Fitting a nanobody to a helical protein surface

How can one binder satisfy a surface that is both oily and charged? The site considered here is built from helices, with a tryptophan, a valine and alanines lying among amides, acids and an arginine. Covering the nonpolar groups frees water, but covering a polar group is costly unless it finds a new partner. The target is a carboxymuconolactone decarboxylase-like domain-containing protein from Streptosporangiales, and the binder is a nanobody. All structures and binding effects described here come from a model, not from experiments.

Target sequence: METVDGFGITAERQFADLWSRSVLTVKERRLLLLGLLVGQGLHDMTEVQLDVALRAGELSEAELREVAVFLTHYAGWARGAQLNGQVESLIERVRRARSDRSGPGG

Starting nanobody: QVQLVESGGGLVQAGGSLRLSCAASGSTFSIKNMGWYRQAPGKQRDFLAVIFSSGGTGYADSVKGRFTISRDNAKNTAYLQMNSLKVEDTAVYYCAADTSGLPLFSYWGQGTQVTVSS

Backbone model:
Amino acid sequence: METVDGFGITAERQFADLWSRSVLTVKERRLLLLGLLVGQGLHDMTEVQLDVALRAGELSEAELREVAVFLTHYAGWARGAQLNGQVESLIERVRRARSDRSGPGG
Amino acid sequence: QVQLVESGGGLVQAGGSLRLSCAASGSTFSIKNMGWYRQAPGKQRDFLAVIFSSGGTGYADSVKGRFTISRDNAKNTAYLQMNSLKVEDTAVYYCAADTSGLPLFSYWGQGTQVTVSS
Repeated sequence: METVDGFGITAERQFADLWSRSVLTVKERRLLLLGLLVGQGLHDMTEVQLDVALRAGELSEAELREVAVFLTHYAGWARGAQLNGQVESLIERVRRARSDRSGPGG
Repeated sequence: QVQLVESGGGLVQAGGSLRLSCAASGSTFSIKNMGWYRQAPGKQRDFLAVIFSSGGTGYADSVKGRFTISRDNAKNTAYLQMNSLKVEDTAVYYCAADTSGLPLFSYWGQGTQVTVSS
């Protein structure tokens, strides 16, 4: 694999091809990827995927919380606790951003 | 319906110590687990420590040996003793509580700032 610049170009083409395949939905692939990243303790990459999924409306707040419930049982409690904090912080941050665009006082 | 209020944050020199407190109020009889997290600007919220209703504890590798979580169930209060503080410990520290019995925290405090200066 190439570096970020070269990897970015090559990886972007490879990821676009992978994510356009039809047997699994985009949502199913996102969940699969989240499981892999959490299971490997790749917290920074996990944060990126959670953010994309929530902001795009691909996964709801409730679904992200369910991901944390599920993965705590299989990835272990320590990785689950980390994921829980990332999910709740992200939800709060996105809600705050939406409230600020709609005006304070709500 | 649990409210959490952190206290004890502040400015401290590297190598120093601070003790954070988290007072719970409301439906405190339902609290099973309590935990501490931290978040530096522009970073994700990171797990630090958990204390279970049983008294068992768990720690993130980055703070093991330096930080100690404890709780006083009679006061509905959790504590985080932080020793040998480093500049990279600078963050907002959040208390969290879980009522489900799984360490999946749904109640969060407002946070308290800890700043470690060199």

Residues are numbered sequentially along each chain, without an antibody numbering scheme. At the outset, the nanobody's framework residues Y37, Q39, Q44, R45, D46, F47 and W108 meet the target, joined by V50 in the CDR2 loop and L104 and F105 in CDR3. Every mutation is in the nanobody. Each mutant is compared with the parent sequence, meaning the best design so far, which stays in place unless a mutant improves on it.

The nanobody's V50 rests against the target's W77. What does V50M do?

Prediction: The mutant is less likely to bind, by the model, and has no reliable placement on the target. Methionine is also nonpolar, but its longer chain may fit poorly where compact valine sits.

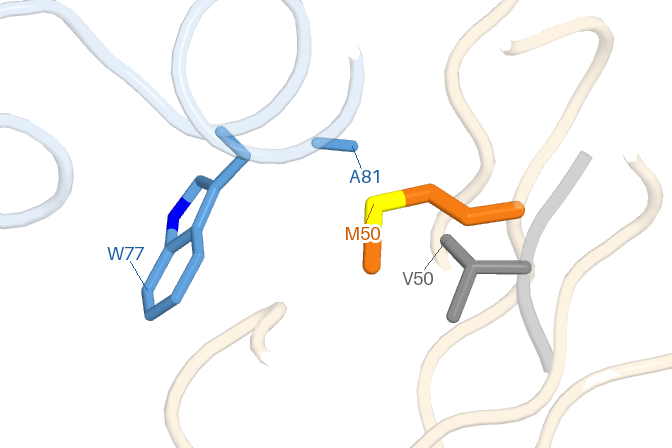
V50M beside the target's W77 and A81, with the old side chain gray, the new one orange and target residues blue. The close-ups each come from a single predicted structure, whose polar contacts are dashed; only those that persist from model to model count as bonds in the text.

In CDR3, L102 only grazes the target's H73. How does L102M fare?

Prediction: Binding is expected to weaken, and the model cannot settle on an arrangement. So faint an original contact does not explain the loss.

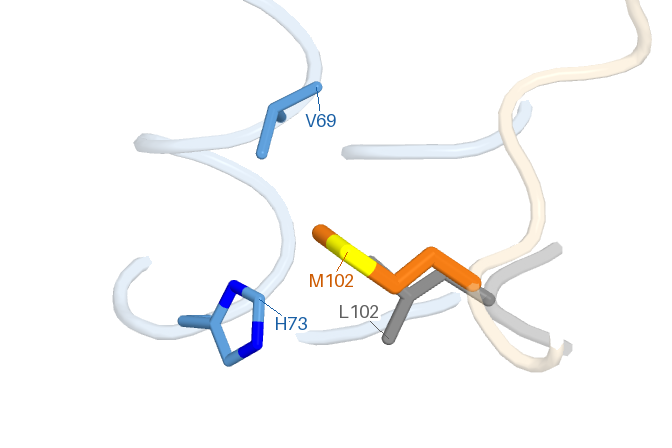
L102M, overlaid on the parent's pose, near the target's V69 and H73.

The nanobody's L104 lies against the target's A68, V69 and N84, while its F105 forms a backbone hydrogen bond with N84. What follows from L104S with F105A?

Prediction: This pair is predicted to bind more weakly, with no dependable pose. Both mutations remove nonpolar bulk from CDR3, a plausible cause, though their effects cannot be separated.

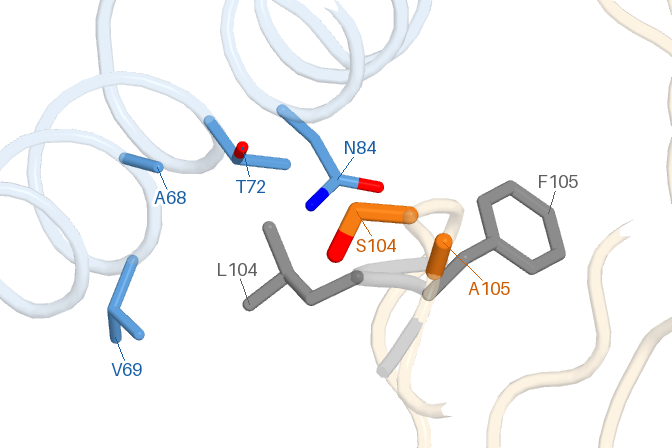
L104S and F105A, overlaid on the parent's pose, with the target's A68, V69, T72 and N84.

G58, in CDR2, makes glancing contact with the target's W77. What happens with G58S?

Prediction: The model rates binding as less likely and leaves the pose uncertain. There may be little room for a side chain here, or the backbone may need glycine's flexibility.

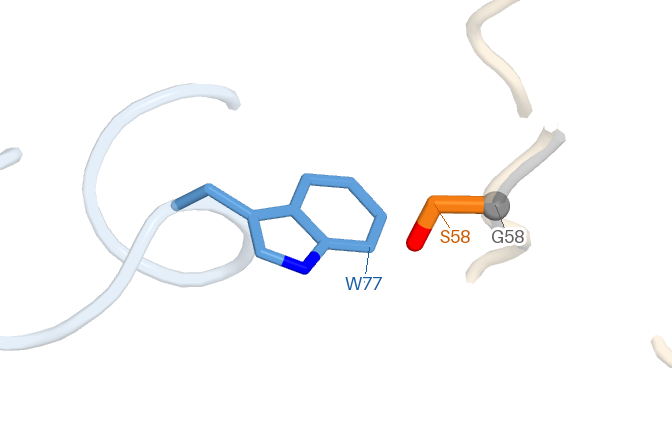
G58S, overlaid on the parent's pose, near the target's W77.

Consider again the nanobody's L102, at the edge of the target's H73, and F105, bonded through the backbone to the target's N84. What about L102Y with F105M?

Prediction: Modelled binding is about the same, so the parent sequence stays. Y102 reaches the target's V69, and M105 keeps the backbone bond while leaning on N84. The nanobody's F52 gains contact with the target's W77, but its L104 loses the target's A68. These shifts may offset one another.

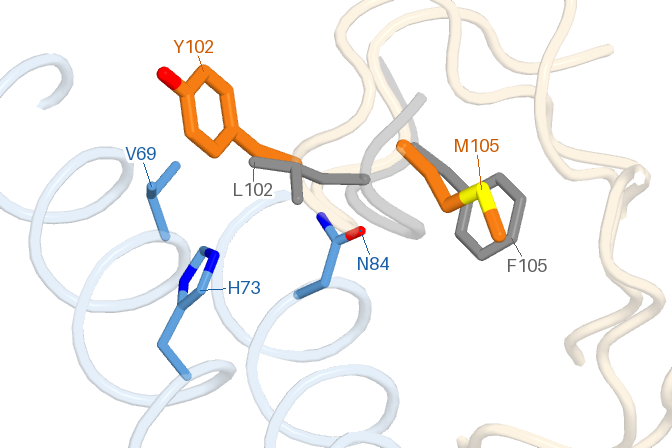
L102Y and F105M with the target's V69, H73 and N84.

In CDR3, P103 brushes the target's W77, A81 and N84, and S106 has no steady partner. How does the model judge P103F with S106I?

Prediction: The mutant is predicted to bind much more tightly and becomes the parent sequence. F103 nestles against the target's T72, W77 and A81, whereas I106 merely skims R65 and E88. The nanobody's L102 gains a backbone hydrogen bond to the target's H73, while F47 and L104 lose packing against the target's Q82 and A68, respectively. A ring covering nonpolar surface is an appealing explanation, but neither mutation is tested alone.

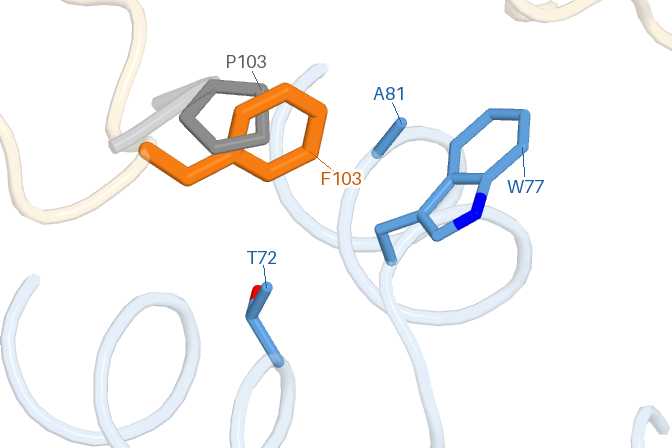
P103F against the target's T72, W77 and A81.

F52 in CDR2 lightly meets the target's W77, and F103 now covers the target's T72, W77 and A81. What comes of F52Y with F103L?

Prediction: Binding becomes far less likely, by the model, and no pose is trustworthy. An added hydroxyl near the tryptophan, a smaller side chain at 103, or both could be responsible.

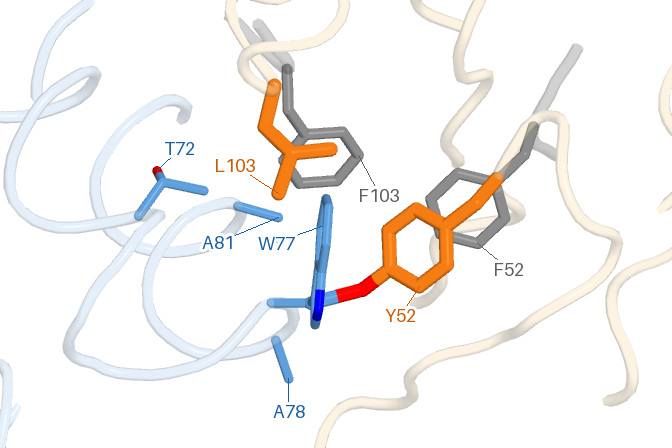
F52Y and F103L with the target's T72, W77, A78 and A81.

The nanobody's V50 still touches the target's W77, and its L104 touches the target's V69. What is the effect of V50P with L104A?

Prediction: Much weaker binding is expected, without a well-defined complex. Proline may distort the strand at 50, and alanine offers little to cover V69; either could contribute.

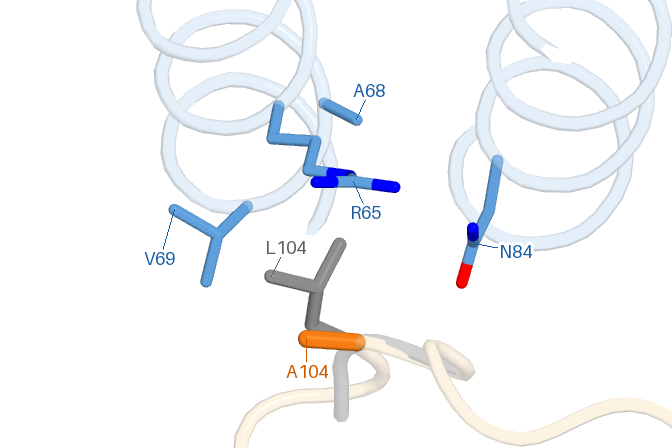
L104A, overlaid on the parent's pose, with the target's R65, A68, V69 and N84.

F29, in CDR1, has no lasting contact with the target, while L104 leans on the target's V69. Where do F29S and L104Y lead?

Prediction: This mutant is more likely to bind, by the model, and both mutations are carried forward. S29 remains off the interface. Y104 spreads across the target's R65, A68, V69, N84 and E88 and hydrogen bonds to E88, and the nanobody's I106 settles against R65. A ring with a polar tip plausibly suits this mixed patch, although F29S may contribute too.

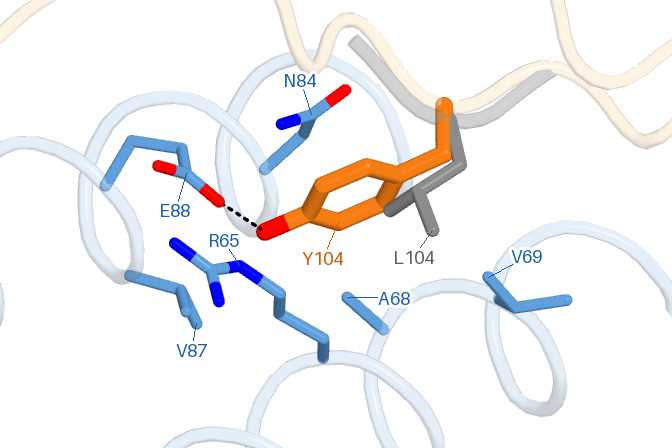
L104Y among the target's R65, A68, V69, N84, V87 and E88.

With F103 against the target's T72, W77 and A81, and I106 against the target's R65, what do F103L and I106H do?

Prediction: There is little change in expected binding, and the parent sequence is retained. L103 keeps the target's T72 and W77 but not A81, and H106 still meets R65. Leucine's acceptability here casts suspicion on F52Y in the earlier pair, though the parent has since changed.

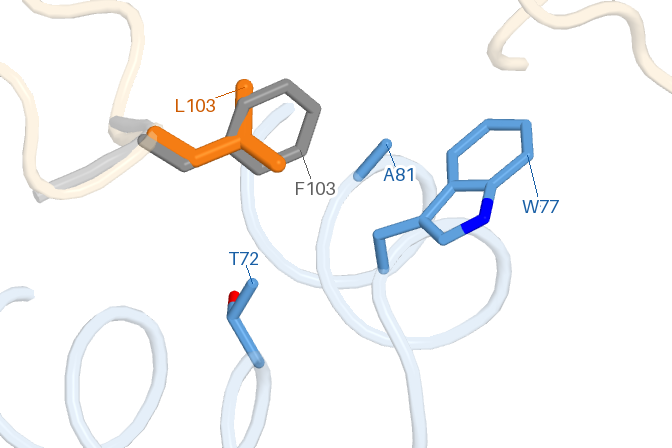
F103L beside the target's T72, W77 and A81.

The nanobody's G58 just reaches the target's W77, and its Y104 spans the target's patch from R65 to E88. What results from G58Y with Y104N?

Prediction: The model expects far weaker binding, in a different pose. Y58 now lies on the target's R13, A16 and D17, hydrogen bonding to D17. N104 meets the target's V48 and V52 and bonds to Q49. Added bulk at 58 or the lost ring at 104 may disfavor the original site, and fresh contacts elsewhere evidently do not compensate.

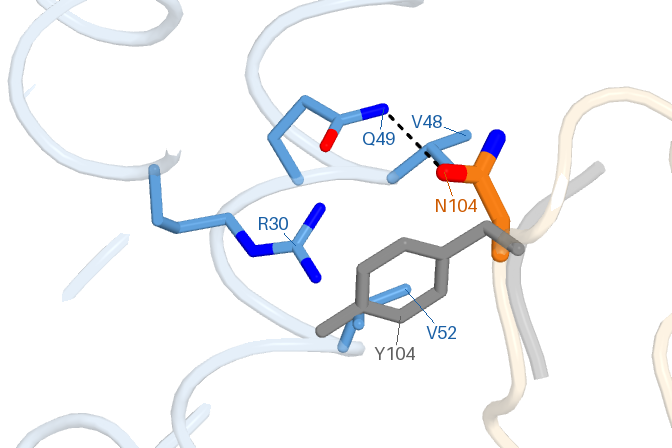
Y104N, with the parent overlaid on the new pose, near the target's R30, V48, Q49 and V52.

The nanobody's Y104 both covers the target's A68 and V69 and hydrogen bonds to its E88. What does Y104Q do by itself?

Prediction: The mutant is much less likely to bind, by the model, which cannot place it with confidence. Glutamine can donate a hydrogen bond, but presumably lacks tyrosine's reach and broad face.

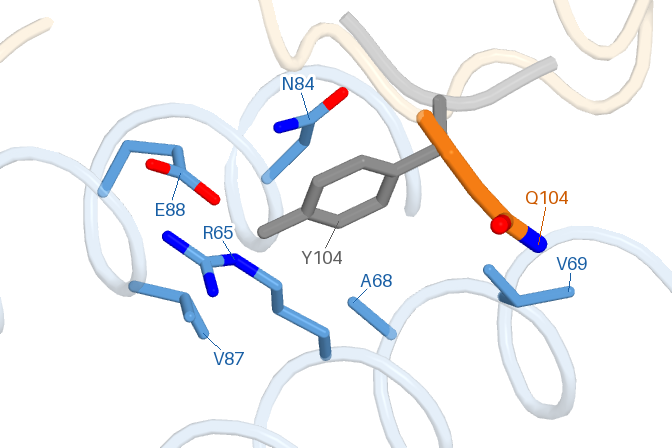
Y104Q, overlaid on the parent's pose, with the target's R65, A68, V69, N84 and E88.

F103 sits by the target's T72, W77 and A81, and Y104 bonds to the target's E88. Suppose the rings trade places, as F103Y and Y104F?

Prediction: Computed binding falls sharply, and the pose is unresolved. The swap adds a hydroxyl beside a largely nonpolar patch and removes the one suited to E88. Either could be costly.

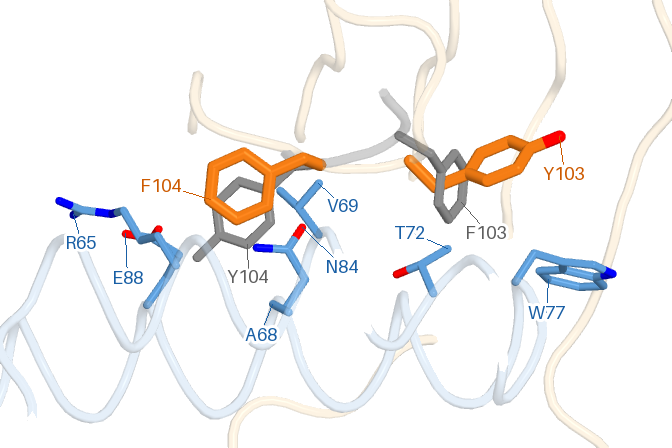
F103Y and Y104F with the target's R65, V69, T72, W77, N84 and E88.

G56, in CDR2, makes no steady contact with the target. How does G56D compare?

Prediction: It is predicted to bind more tightly, and D56 joins the parent sequence. The aspartate finds no steady partner either, but the nanobody's F52 now presses against the target's W77. An indirect effect on loop shape is possible, though the contacts do not establish a cause.

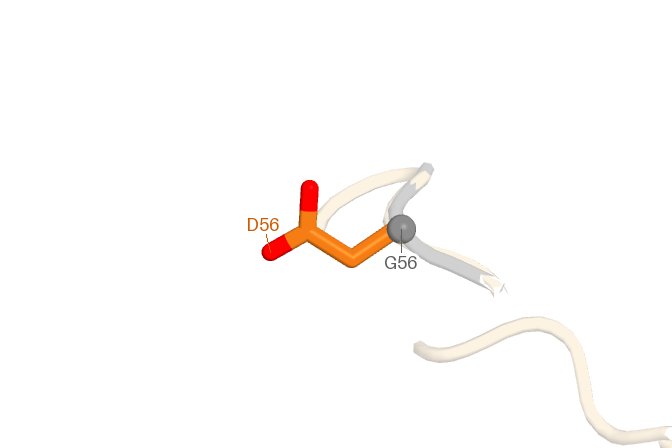
G56D, with no target residue close enough to be drawn.

The nanobody's G58 borders the target's W77, and its I106 rests on the target's R65. What happens with G58I and I106S?

Prediction: A large drop in binding is predicted, with no credible pose. Crowding at 58 would agree with the serine and tyrosine mutants there, but shrinking residue 106 may also matter.

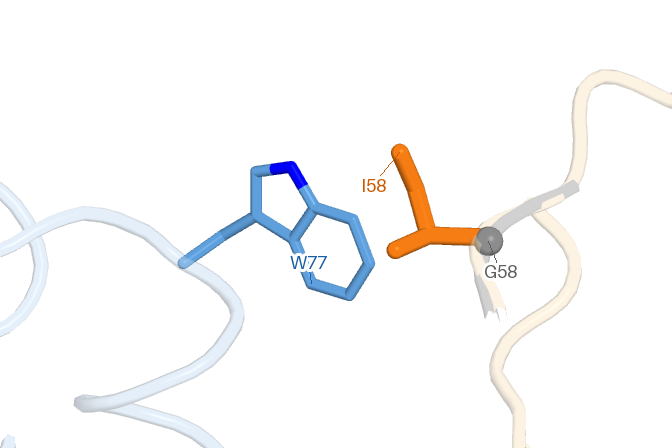
G58I, overlaid on the parent's pose, near the target's W77.

By now, L102 touches the target's V69 and forms a backbone hydrogen bond with the target's H73. What does L102E bring?

Prediction: The mutant is about as likely to bind, by the model, and is not adopted. E102 only brushes those target residues, suggesting that close packing here is dispensable. Why methionine fared worse in an earlier parent remains unexplained.

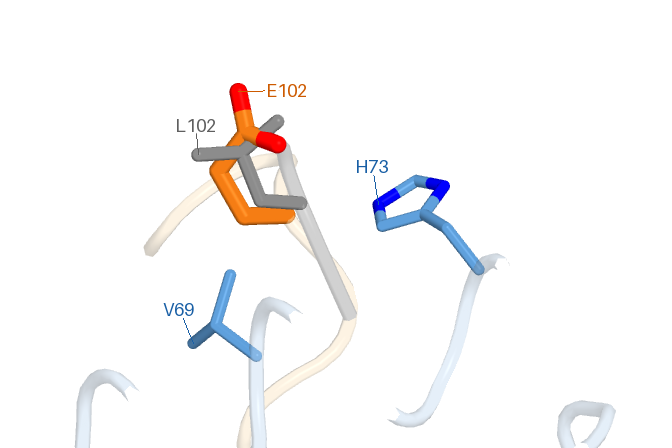
L102E near the target's V69 and H73.

Y104 still contacts the target's R65, A68, V69, N84 and E88. What does the reversion Y104L do?

Prediction: It is predicted to bind much more weakly. L104 retains only the target's V69, and the bond to E88 is gone. The nanobody's F52 and L102 also lose their packing on the target's W77 and V69, respectively. This single mutation isolates tyrosine's advantage, which probably combines coverage with hydrogen bonding.

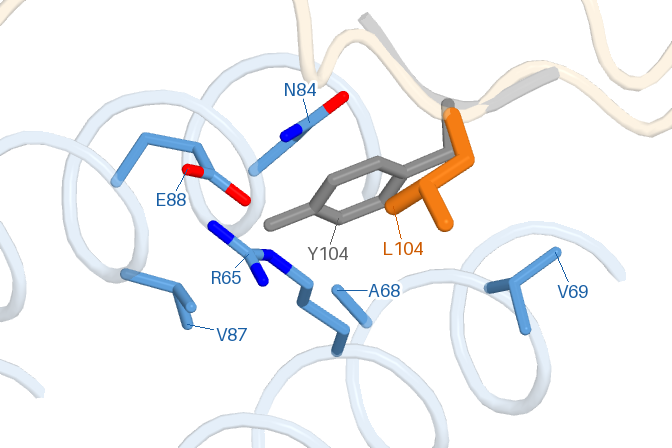
Y104L among the target's R65, A68, V69, N84, V87 and E88.

The nanobody's V50 remains against the target's W77. How does V50W fare?

Prediction: The model finds binding far less likely and gives no secure placement. As with methionine, the larger side chain probably does not fit beside the target's tryptophan.

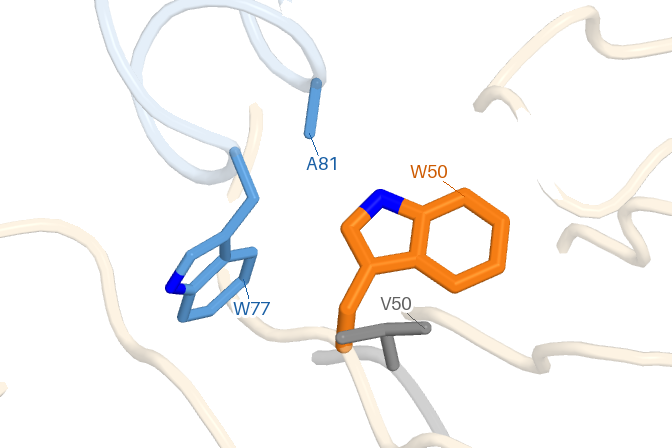
V50W beside the target's W77 and A81.

The best design overall carries F29S, G56D, P103F, L104Y and S106I. It is predicted to bind much more tightly than the starting nanobody, and its interface is modelled with confidence.

Final nanobody: QVQLVESGGGLVQAGGSLRLSCAASGSTSSIKNMGWYRQAPGKQRDFLAVIFSSGDTGYADSVKGRFTISRDNAKNTAYLQMNSLKVEDTAVYYCAADTSGLFYFIYWGQGTQVTVSS

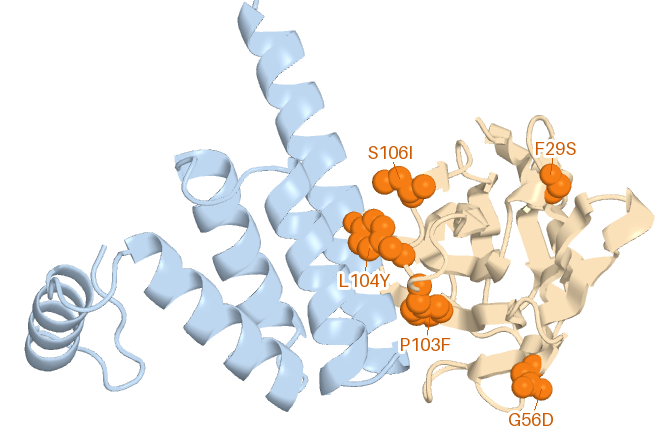
The whole final complex, with the target pale blue, the nanobody pale orange and side chains that differ from the start as orange spheres.

What does this target want from a binder? The predictions favor nonpolar side chains around its W77: the nanobody's F47, compact V50, F52, and phenylalanine or perhaps leucine at 103. They favor tyrosine at 104, covering the target's A68 and V69 and hydrogen bonding to E88. Aspartate at 56 helps without steady contact, while positions 102, 105 and 106 accept some alternatives.

The framework, never mutated here, supplies much of the polar matching. The nanobody's Y37 bonds to the target's A81 backbone, Q39 to S89, and Q44 to D44. Nanobody residues 44 to 47 bond to the target's Q82, R45 forms a salt bridge with the target's E92, and W108 covers the target's G85 and E88.

The predictions argue against enlarging the nanobody's V50, giving G58 a side chain, or replacing Y104 with something smaller. With less certainty, since these mutations came in pairs, they also discourage adding a hydroxyl to F52 or F103.